The target was a cell wall protein from Venturia, with the sequence MRFTSLLSLACLTAATLAAPVEQAPKGFEVFEKSFSKIQSSLKGLTVAIKDLDTNARRGQDTTKQEQDIERRTTEVTQSLRDGASNIRKAAVLTTIEATSTIVPIEEMGSLTQKTVDAWIQAKPSIVRAGGRQAILKLLAAQETATDEFVDAVQAKMPLVTMTAARIYGQKARNQVDQAIAAFNKQ

The starting design was a 64-residue minibinder, with the sequence NKIIEILEEILEDLKETHAYLVKKYYENLGDGKLVDQLTALAVDVVNARAATRVMIDEEKARNQ

Folding the sequences together gives this model.
Amino acid sequence: MRFTSLLSLACLTAATLAAPVEQAPKGFEVFEKSFSKIQSSLKGLTVAIKDLDTNARRGQDTTKQEQDIERRTTEVTQSLRDGASNIRKAAVLTTIEATSTIVPIEEMGSLTQKTVDAWIQAKPSIVRAGGRQAILKLLAAQETATDEFVDAVQAKMPLVTMTAARIYGQKARNQVDQAIAAFNKQ
Amino acid sequence: NKIIEILEEILEDLKETHAYLVKKYYENLGDGKLVDQLTALAVDVVNARAATRVMIDEEKARNQ
């Protein structure tokens, strides 16, 4: 790992950045960018699911929202795959960098739960529109991509942070399974 | 639920402590002993943070 003198104290204080981006090796930057892209895709998906449910409950046509949901779920899956690929290529994290990844990991977990809650709330509207099997297929792809992403992150974690990494990895898997289980009922 | 409220408060305190430790780490890069100590504390705080998350999730599951 190498910190450059260009990135020392003057421009990249921890107070200015929530994460120590400018002092981090290329590996940490890859983590931050990967988590940020996933987080952004989750936010967009949650809005799309809620829009579908709102229109459906008002008796309005949901064709546009159905297409948007399919596109945005694919974007989440692709962001997970891209993140896994990029993280596997990245340098191993220093110990302090590994502790700092917990911030974006927790944010991703919070956003994932909001998306799962939105799926569960919208399930009756989606099922009535005939979308059960389409959404189950999309969620299965997301489940696989989530496993790939969790594995990639854990492969780059120092041993001293592995307990935390395993806790958050299992939580991410459980969240996707919660949505799948909801769509398999009735 | 009073237990969940207390655990949520502890979690927030741990997040603030972690942020402070990371800040002091980068402010003191020239002091190798302090850097090592701050790193060890950051690890302990992150592990406590993860354990607290588990406790919250388990308590929520019990309360449905």

The site lay mainly on target helices, one stretch running from Thr95 past Glu106 and another from Ala164 to Lys171, with Val160 and Thr161 in a loop. The binder met it with two helices. The first presented Lys15, His18 and Tyr25, and the second a strip of residues from Thr39 to Asp57. Below, residues numbered 95 or higher are the target's, and lower numbers are the binder's unless otherwise stated.

All structures and changes in binding were computed, and none was checked by experiment. Each mutant was made from the best design so far, the incumbent, and its substitutions were carried forward only if it took that place.

The first mutant was E27D+R49E+D57K. Glu27 had no stable target contact. On the second helix, Arg49 lay against Ile102 and formed a salt bridge with Glu106, while Asp57 paired with Lys171. Versus the incumbent, this mutant was predicted to be a much weaker binder. No reliable model of the complex emerged. Both charge reversals would have set like charges face to face, a plausible cause, although their effects could not be separated.

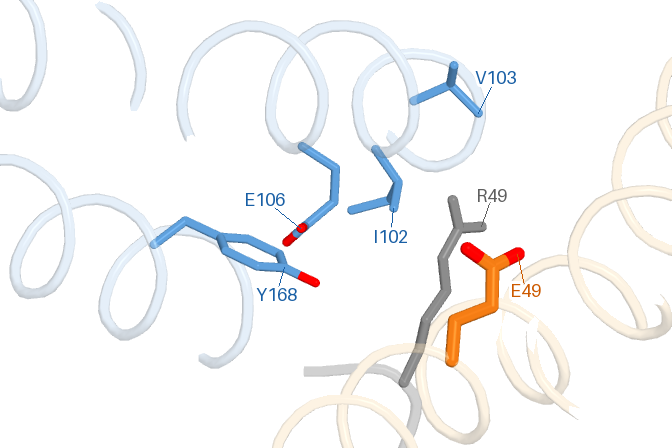
R49E beside target Ile102, Val103, Glu106 and Tyr168, with the old side chain in gray, the new one in orange and the target's residues in blue. Here and below, any dashes link polar atoms that lie close in one sampled model; the text counts only contacts that most of the models share.

Y25F+V35A+R49K altered Tyr25, which rested on Ile96, along with Val35, which had no target partner, and Arg49, the partner of Ile102 and Glu106. The mutant was predicted to bind less avidly than the incumbent. Phe25 still reached Ile96, and Lys49 kept the bridge to Glu106. However, the packing on Ile102 disappeared and Lys15 lost its own bridge to Glu106, suggesting that conserving a charge need not conserve the contacts around it.

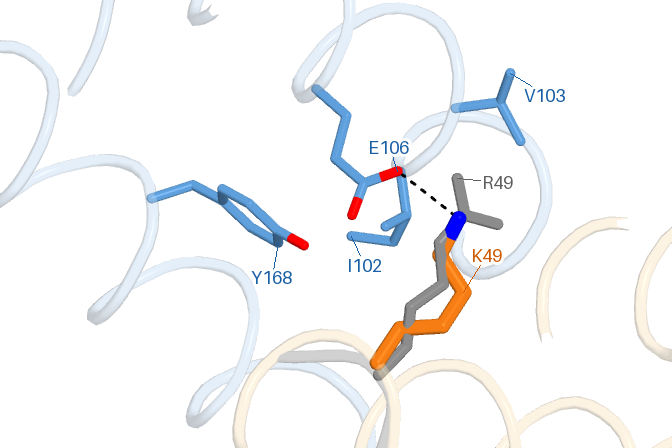
R49K near target Ile102, Val103, Glu106 and Tyr168.

K15Y+V46E replaced Lys15, which paired with Glu106, and Val46, which sat centrally against Thr99 and Ile102. In simulations, the mutant bound far less favorably than the incumbent, and its position on the target was uncertain. Burying a carboxylate against isoleucine would cost it its water without supplying a countercharge, though the loss of the lysine may also have mattered.

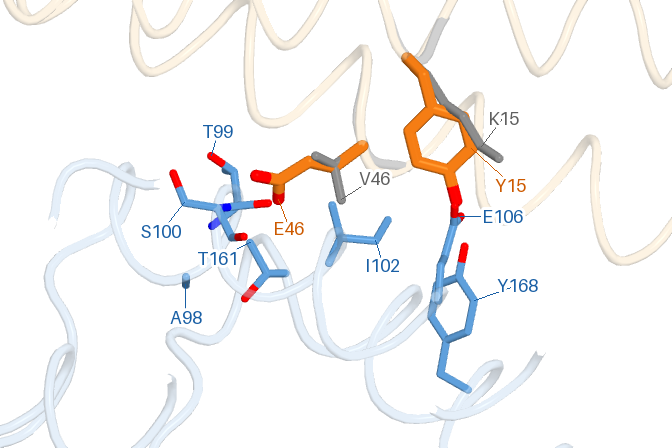
V46E and K15Y laid onto the earlier pose, with target residues including Thr99, Ile102 and Glu106.

In E27Y+L29N+R53G, neither Glu27 nor the loop residue Leu29 had engaged the target, while Arg53 lay near the like charge of Lys171. The substitutions were predicted to render the binder less potent than the incumbent. None of the new residues made a lasting contact. The binder shifted, bringing Val43 to Thr161 and Asn47 to the backbone of Ala164, but His18 lost its hold on the Thr99 side chain. Any relief of repulsion was apparently outweighed, perhaps by this loss or by glycine loosening the helix.

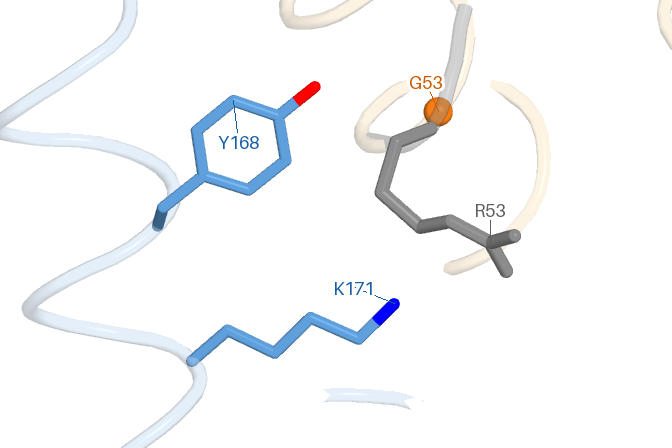
R53G opposite target Tyr168 and Lys171.

K15M+Y26I+R49V changed Lys15 and Arg49, both bridged to Glu106 and the latter also touching Ile102, together with Tyr26, which only grazed Ile96 and Glu97. Versus the incumbent, this mutant was computed to be a much stronger binder, and it became the new incumbent. In a shifted pose, Met15 lay across Ile102, Val103 and Glu106, and Val49 rested on Ile102. Ile26 met the target's N-terminal Cys11, Leu12 and Ala15. Asn47 lost its hydrogen bond to the Val160 backbone, but His18 gained Ser100 and Ile102, and Arg53 now bridged to Glu106. Added nonpolar packing and the freeing of Glu106 for Arg53 were both plausible explanations.

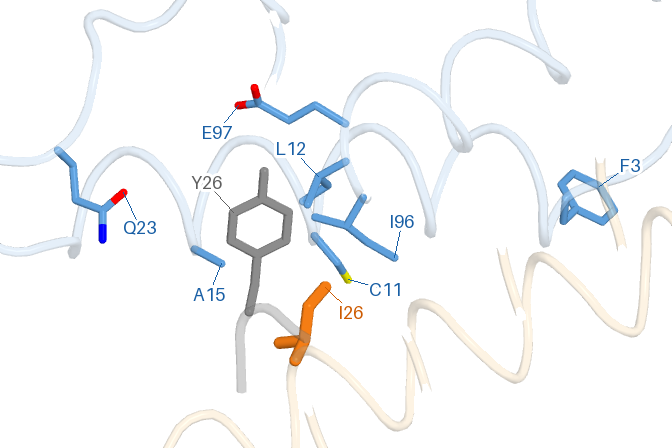
Y26I with target residues including Cys11, Leu12, Ala15, Ile96 and Glu97.

H18N+V46E addressed the residues flanking Thr99. His18 hydrogen-bonded to its backbone and side chain and also touched Ser100 and Ile102, while Val46 covered Thr99 and Ile102. The mutant was expected to bind far less avidly than the incumbent. No dependable pose was found, as with the earlier Glu46 mutant. The recurrence pointed toward buried charge, although the shorter asparagine might also have been unable to reproduce the histidine's bonds.

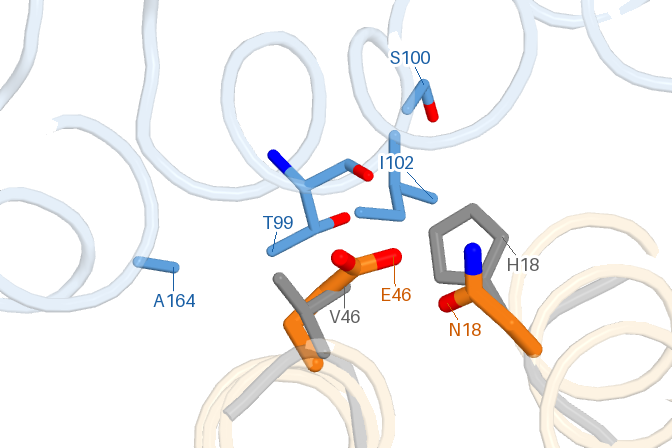
V46E and H18N laid onto the earlier pose, beside target Thr99, Ser100, Ile102 and Ala164.

Y25V+I26F+A42Q changed Tyr25 at Ile96, Ile26 at the target's N-terminal segment, and Ala42 at Thr99. In simulations, the mutant bound much less favorably than the incumbent. Val25 scarcely reached Ile96, and Phe26 held no contact. Gln42 still touched Thr99, but His18 lost its hydrogen bond to that side chain and its packing on Ser100. Less cover for Ile96 and crowding around Thr99 may each have contributed.

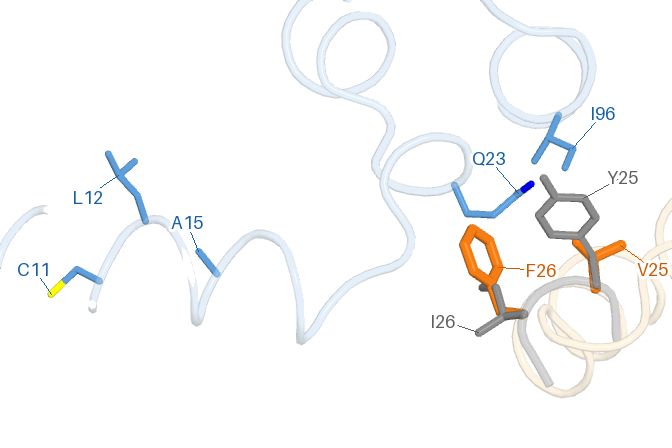
I26F and Y25V with target Cys11, Leu12, Ala15, Gln23 and Ile96.

E16Q+A42Y combined a change at Glu16, which had no target partner, with one at Ala42, whose methyl group met Thr99. The pair was predicted to make the binder far less potent than the incumbent. The complex could not be modelled with confidence. The likelier cause was the tyrosine ring, which presumably could not fit where an alanine had already been touching the target.

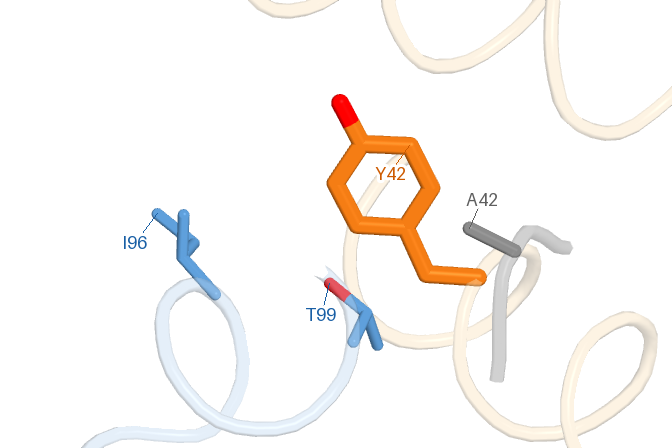
A42Y next to target Ile96 and Thr99.

M15K+I26Y restored the starting residues in place of Met15, which lay on Ile102, Val103 and Glu106, and Ile26, which touched target Cys11, Leu12 and Ala15. Versus the incumbent, this mutant was predicted to be the stronger binder, and it took over as incumbent. The pose shifted again. Lys15 rested on Val103 and bridged to Glu107, while Tyr26 only brushed Ile96 and Glu97. Val22 gained Ile96, Val43 gained Thr99, and Asn47 recovered its bond to the Val160 backbone. His18 and Val49 left Ile102, with the valine now lying against Glu106.

This design differed from the start only by R49V, which isolated that substitution as the source of the predicted gain over the start. The short valine seemingly let Arg53 take Glu106 while Lys15 turned to Glu107, giving each its own acidic partner.

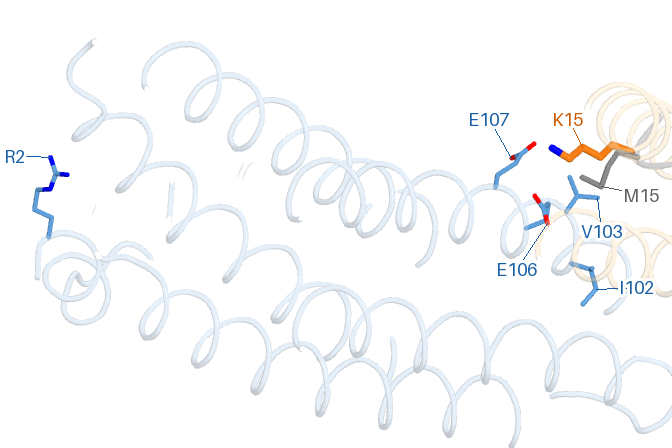
M15K with target residues including Ile102, Val103, Glu106 and Glu107.

H18Y+Y26W+A50H enlarged His18, which bonded to Thr99 and touched Ser100, Tyr26 at the edge of the site, and Ala50, which nestled against Ala164 and Tyr168. The mutant was predicted to bind much less avidly than the incumbent. It yielded no trustworthy pose. Tyrosine probably could not match the hydrogen-bond geometry of histidine, and a ring at position 50 may have held the helices apart.

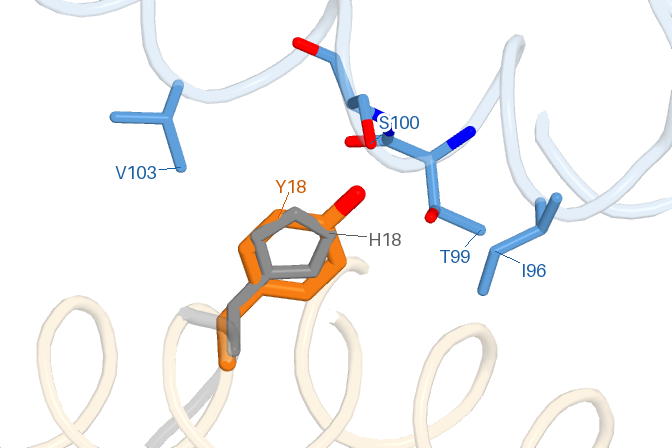
H18Y laid onto the earlier pose, near target Ile96, Thr99, Ser100 and Val103.

A42T+R53Q changed Ala42, against Thr99, and Arg53. Although still near the positive charge of Lys171, the arginine now bridged to Glu106, hydrogen-bonded to Ser110 and lay along Tyr168 and Lys171. In simulations, the mutant bound far less favorably than the incumbent. Gln53 kept the packing but none of the polar bonds. Lys15 engaged Glu106, which also came near the like charge of binder Glu12. Thr42 touched Ile96 and Thr99, but Val43 left Thr99 and Val49 left Glu106. The loss of arginine's charge and reach was a likely cause, possibly compounded by extra bulk at position 42.

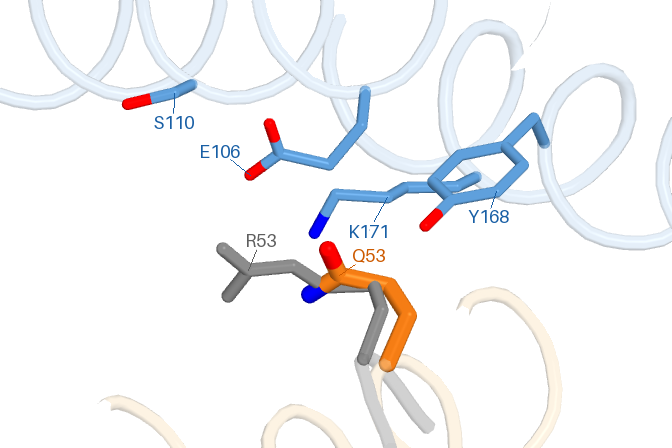
R53Q among target Glu106, Ser110, Tyr168 and Lys171.

V43A+V49N replaced Val43, which spanned Thr99 and Val160, and Val49, which lay against Glu106. These substitutions were expected to leave the binder much less potent than the incumbent. Ala43 retained only Val160. Asn49 touched Ile102 and hydrogen-bonded to Glu106 and Tyr168, but the binder moved, parting Lys15 from Val103 and Glu107, and His18 from Ser100. The new hydrogen bonds apparently did not repay the disruption.

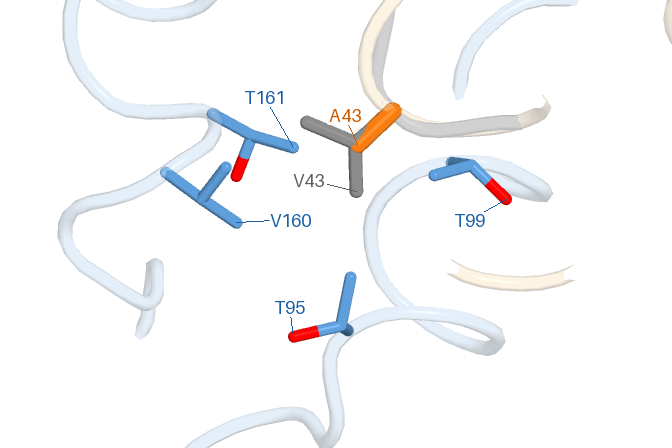
V43A with target Thr95, Thr99, Val160 and Thr161, the old binder laid onto the new pose.

K15E+H18R altered Lys15, the partner of Val103 and Glu107, and His18, which held Thr99 and touched Ser100. Versus the incumbent, this mutant was modelled as a far weaker binder. Glu15 made only glancing contact with Ile102 and Val103. Arg18 lay on Thr99 and Ile102 and bonded to Ser100, but formed no hydrogen bond with Thr99. Val49 gained Ile102, while Val43, Val46 and Asn47 all lost contacts. An acid facing an acidic patch and an overlong residue at position 18 were both plausible liabilities.

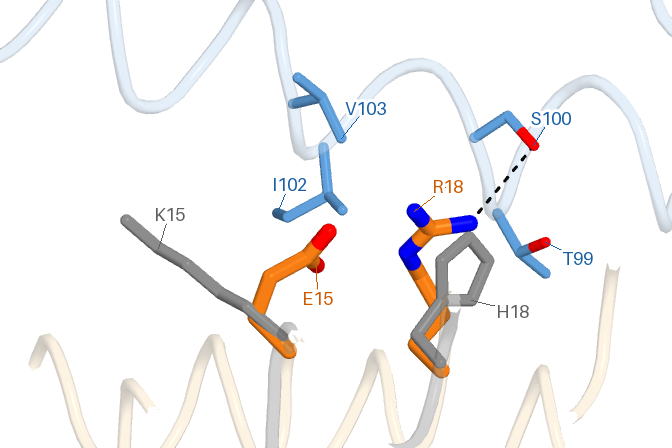
H18R and K15E with target Thr99, Ser100, Ile102 and Val103, the old binder laid onto the new pose.

H18F+R53F put phenylalanine in place of His18, bonded to Thr99, and Arg53, bonded to Glu106 and Ser110. The mutant was expected to bind far less avidly than the incumbent. No convincing bound arrangement was obtained. A phenyl ring offers neither charge nor conventional hydrogen bonds, so both helices presumably lost a polar anchor.

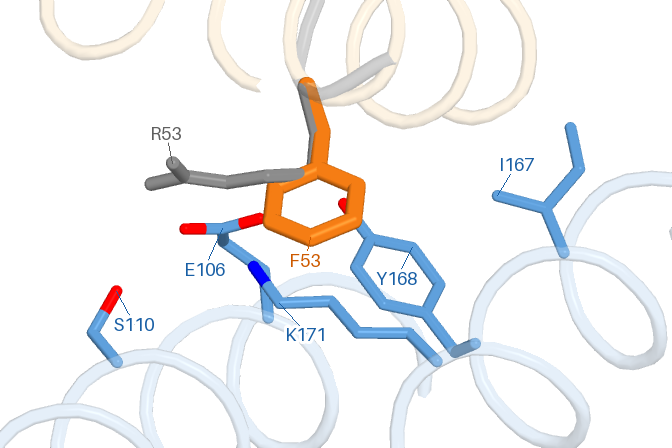
R53F laid onto the earlier pose, among target Glu106, Ser110, Ile167, Tyr168 and Lys171.

K15Q+T39E+A50G changed Lys15 at Val103 and Glu107, Thr39 at Thr95, and Ala50 at Ala164 and Tyr168. In simulations, the mutant bound much less favorably than the incumbent. Gln15 kept Val103 but had no salt bridge, Glu39 still met Thr95, and Gly50 hardly reached Ile167 and Tyr168. Val22 also left Ile96, and Val49 left Glu106. The missing charge and the gap left by the alanine's methyl group may have shared responsibility.

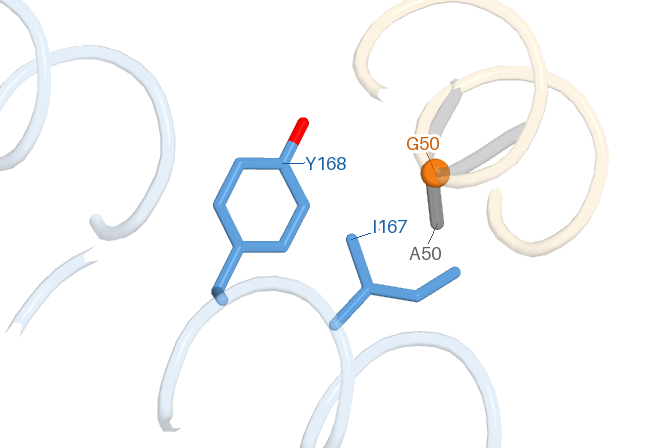
A50G beside target Ile167 and Tyr168, the old binder laid onto the new pose.

I3K+A50P replaced Ile3, which made no lasting target contact, and Ala50, seated against Ala164 and Tyr168. The pair was predicted to render the binder less potent than the incumbent. Lys3 found no partner. Pro50 kept the alanine's contacts and added Ile167, yet Ala42 left Thr99 and Arg53 no longer lay along Tyr168 and Lys171. Proline lacks the amide hydrogen that a helix needs, and may have distorted the second helix.

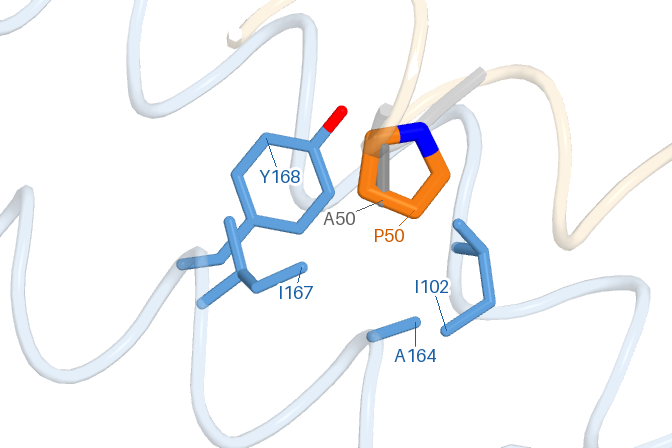
A50P with target Ile102, Ala164, Ile167 and Tyr168.

L11I+D57G altered Leu11, which just skimmed Glu106, and Asp57, which paired with Lys171. Versus the incumbent, this mutant was computed to be the weaker binder. Ile11 remained marginal, and Gly57 made no contact. Lys15 moved from Val103 and Glu107 to Glu106, Val49 left Glu106, and His18 gained Ile102. Losing the bridge to Lys171 was the simplest explanation, although it was not tested alone.

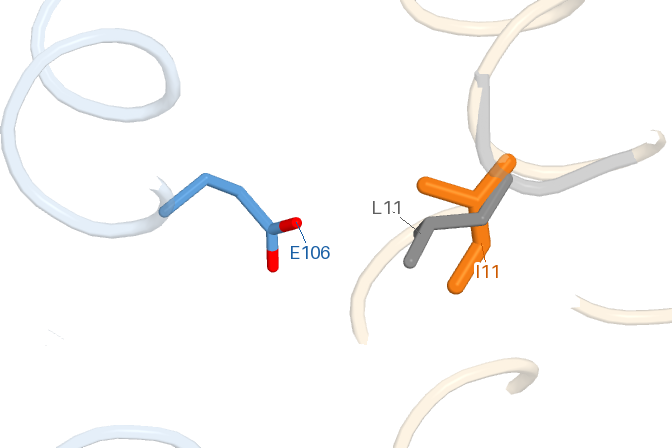
L11I near target Glu106, the old binder laid onto the new pose.

The best design overall was the starting sequence with R49V alone. It had a confidently modelled interface and was predicted to bind far better than the start. Its sequence was NKIIEILEEILEDLKETHAYLVKKYYENLGDGKLVDQLTALAVDVVNAVAATRVMIDEEKARNQ

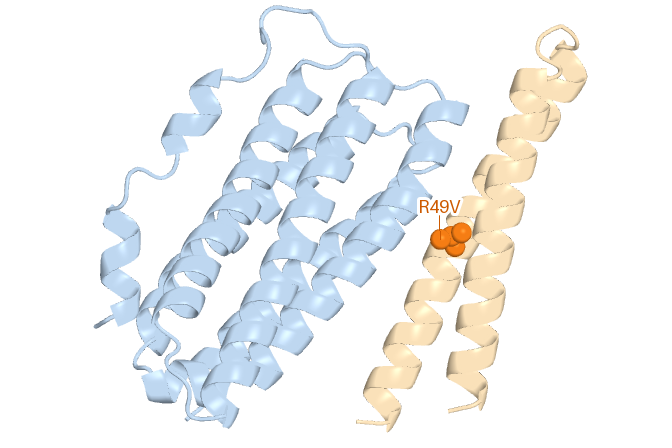
The final complex, with the target in pale blue, the binder in pale orange and the side chain changed from the start, Val49, as orange spheres.

Because every mutant combined substitutions, most preferences at single positions remained inferences. The predictions favored a compact, largely nonpolar center: alanine at binder positions 42 and 50, and valine at 43, 46 and 49, facing target Thr99, Ile102, Glu106, Val160, Ala164 and Tyr168. At the margins, Val22 and an aromatic residue at 25 covered Ile96, Thr39 met Thr95, and Val54 met Ile167. Around this center they favored precisely placed polar groups: histidine at 18 for Thr99, asparagine at 47 for the Val160 backbone, lysine at 15 for Glu107, arginine at 53 for Glu106 and Ser110, and aspartate at 57 for Lys171.

The predictions argued against acids at 15, 46 or 49, a positive charge at 57, added bulk at 42 or 50, glycine or proline in the contact face of the second helix, and replacing His18 or Arg53. Above all, they favored a short nonpolar side chain at 49 over a long basic one, even though the basic residue could form a salt bridge of its own.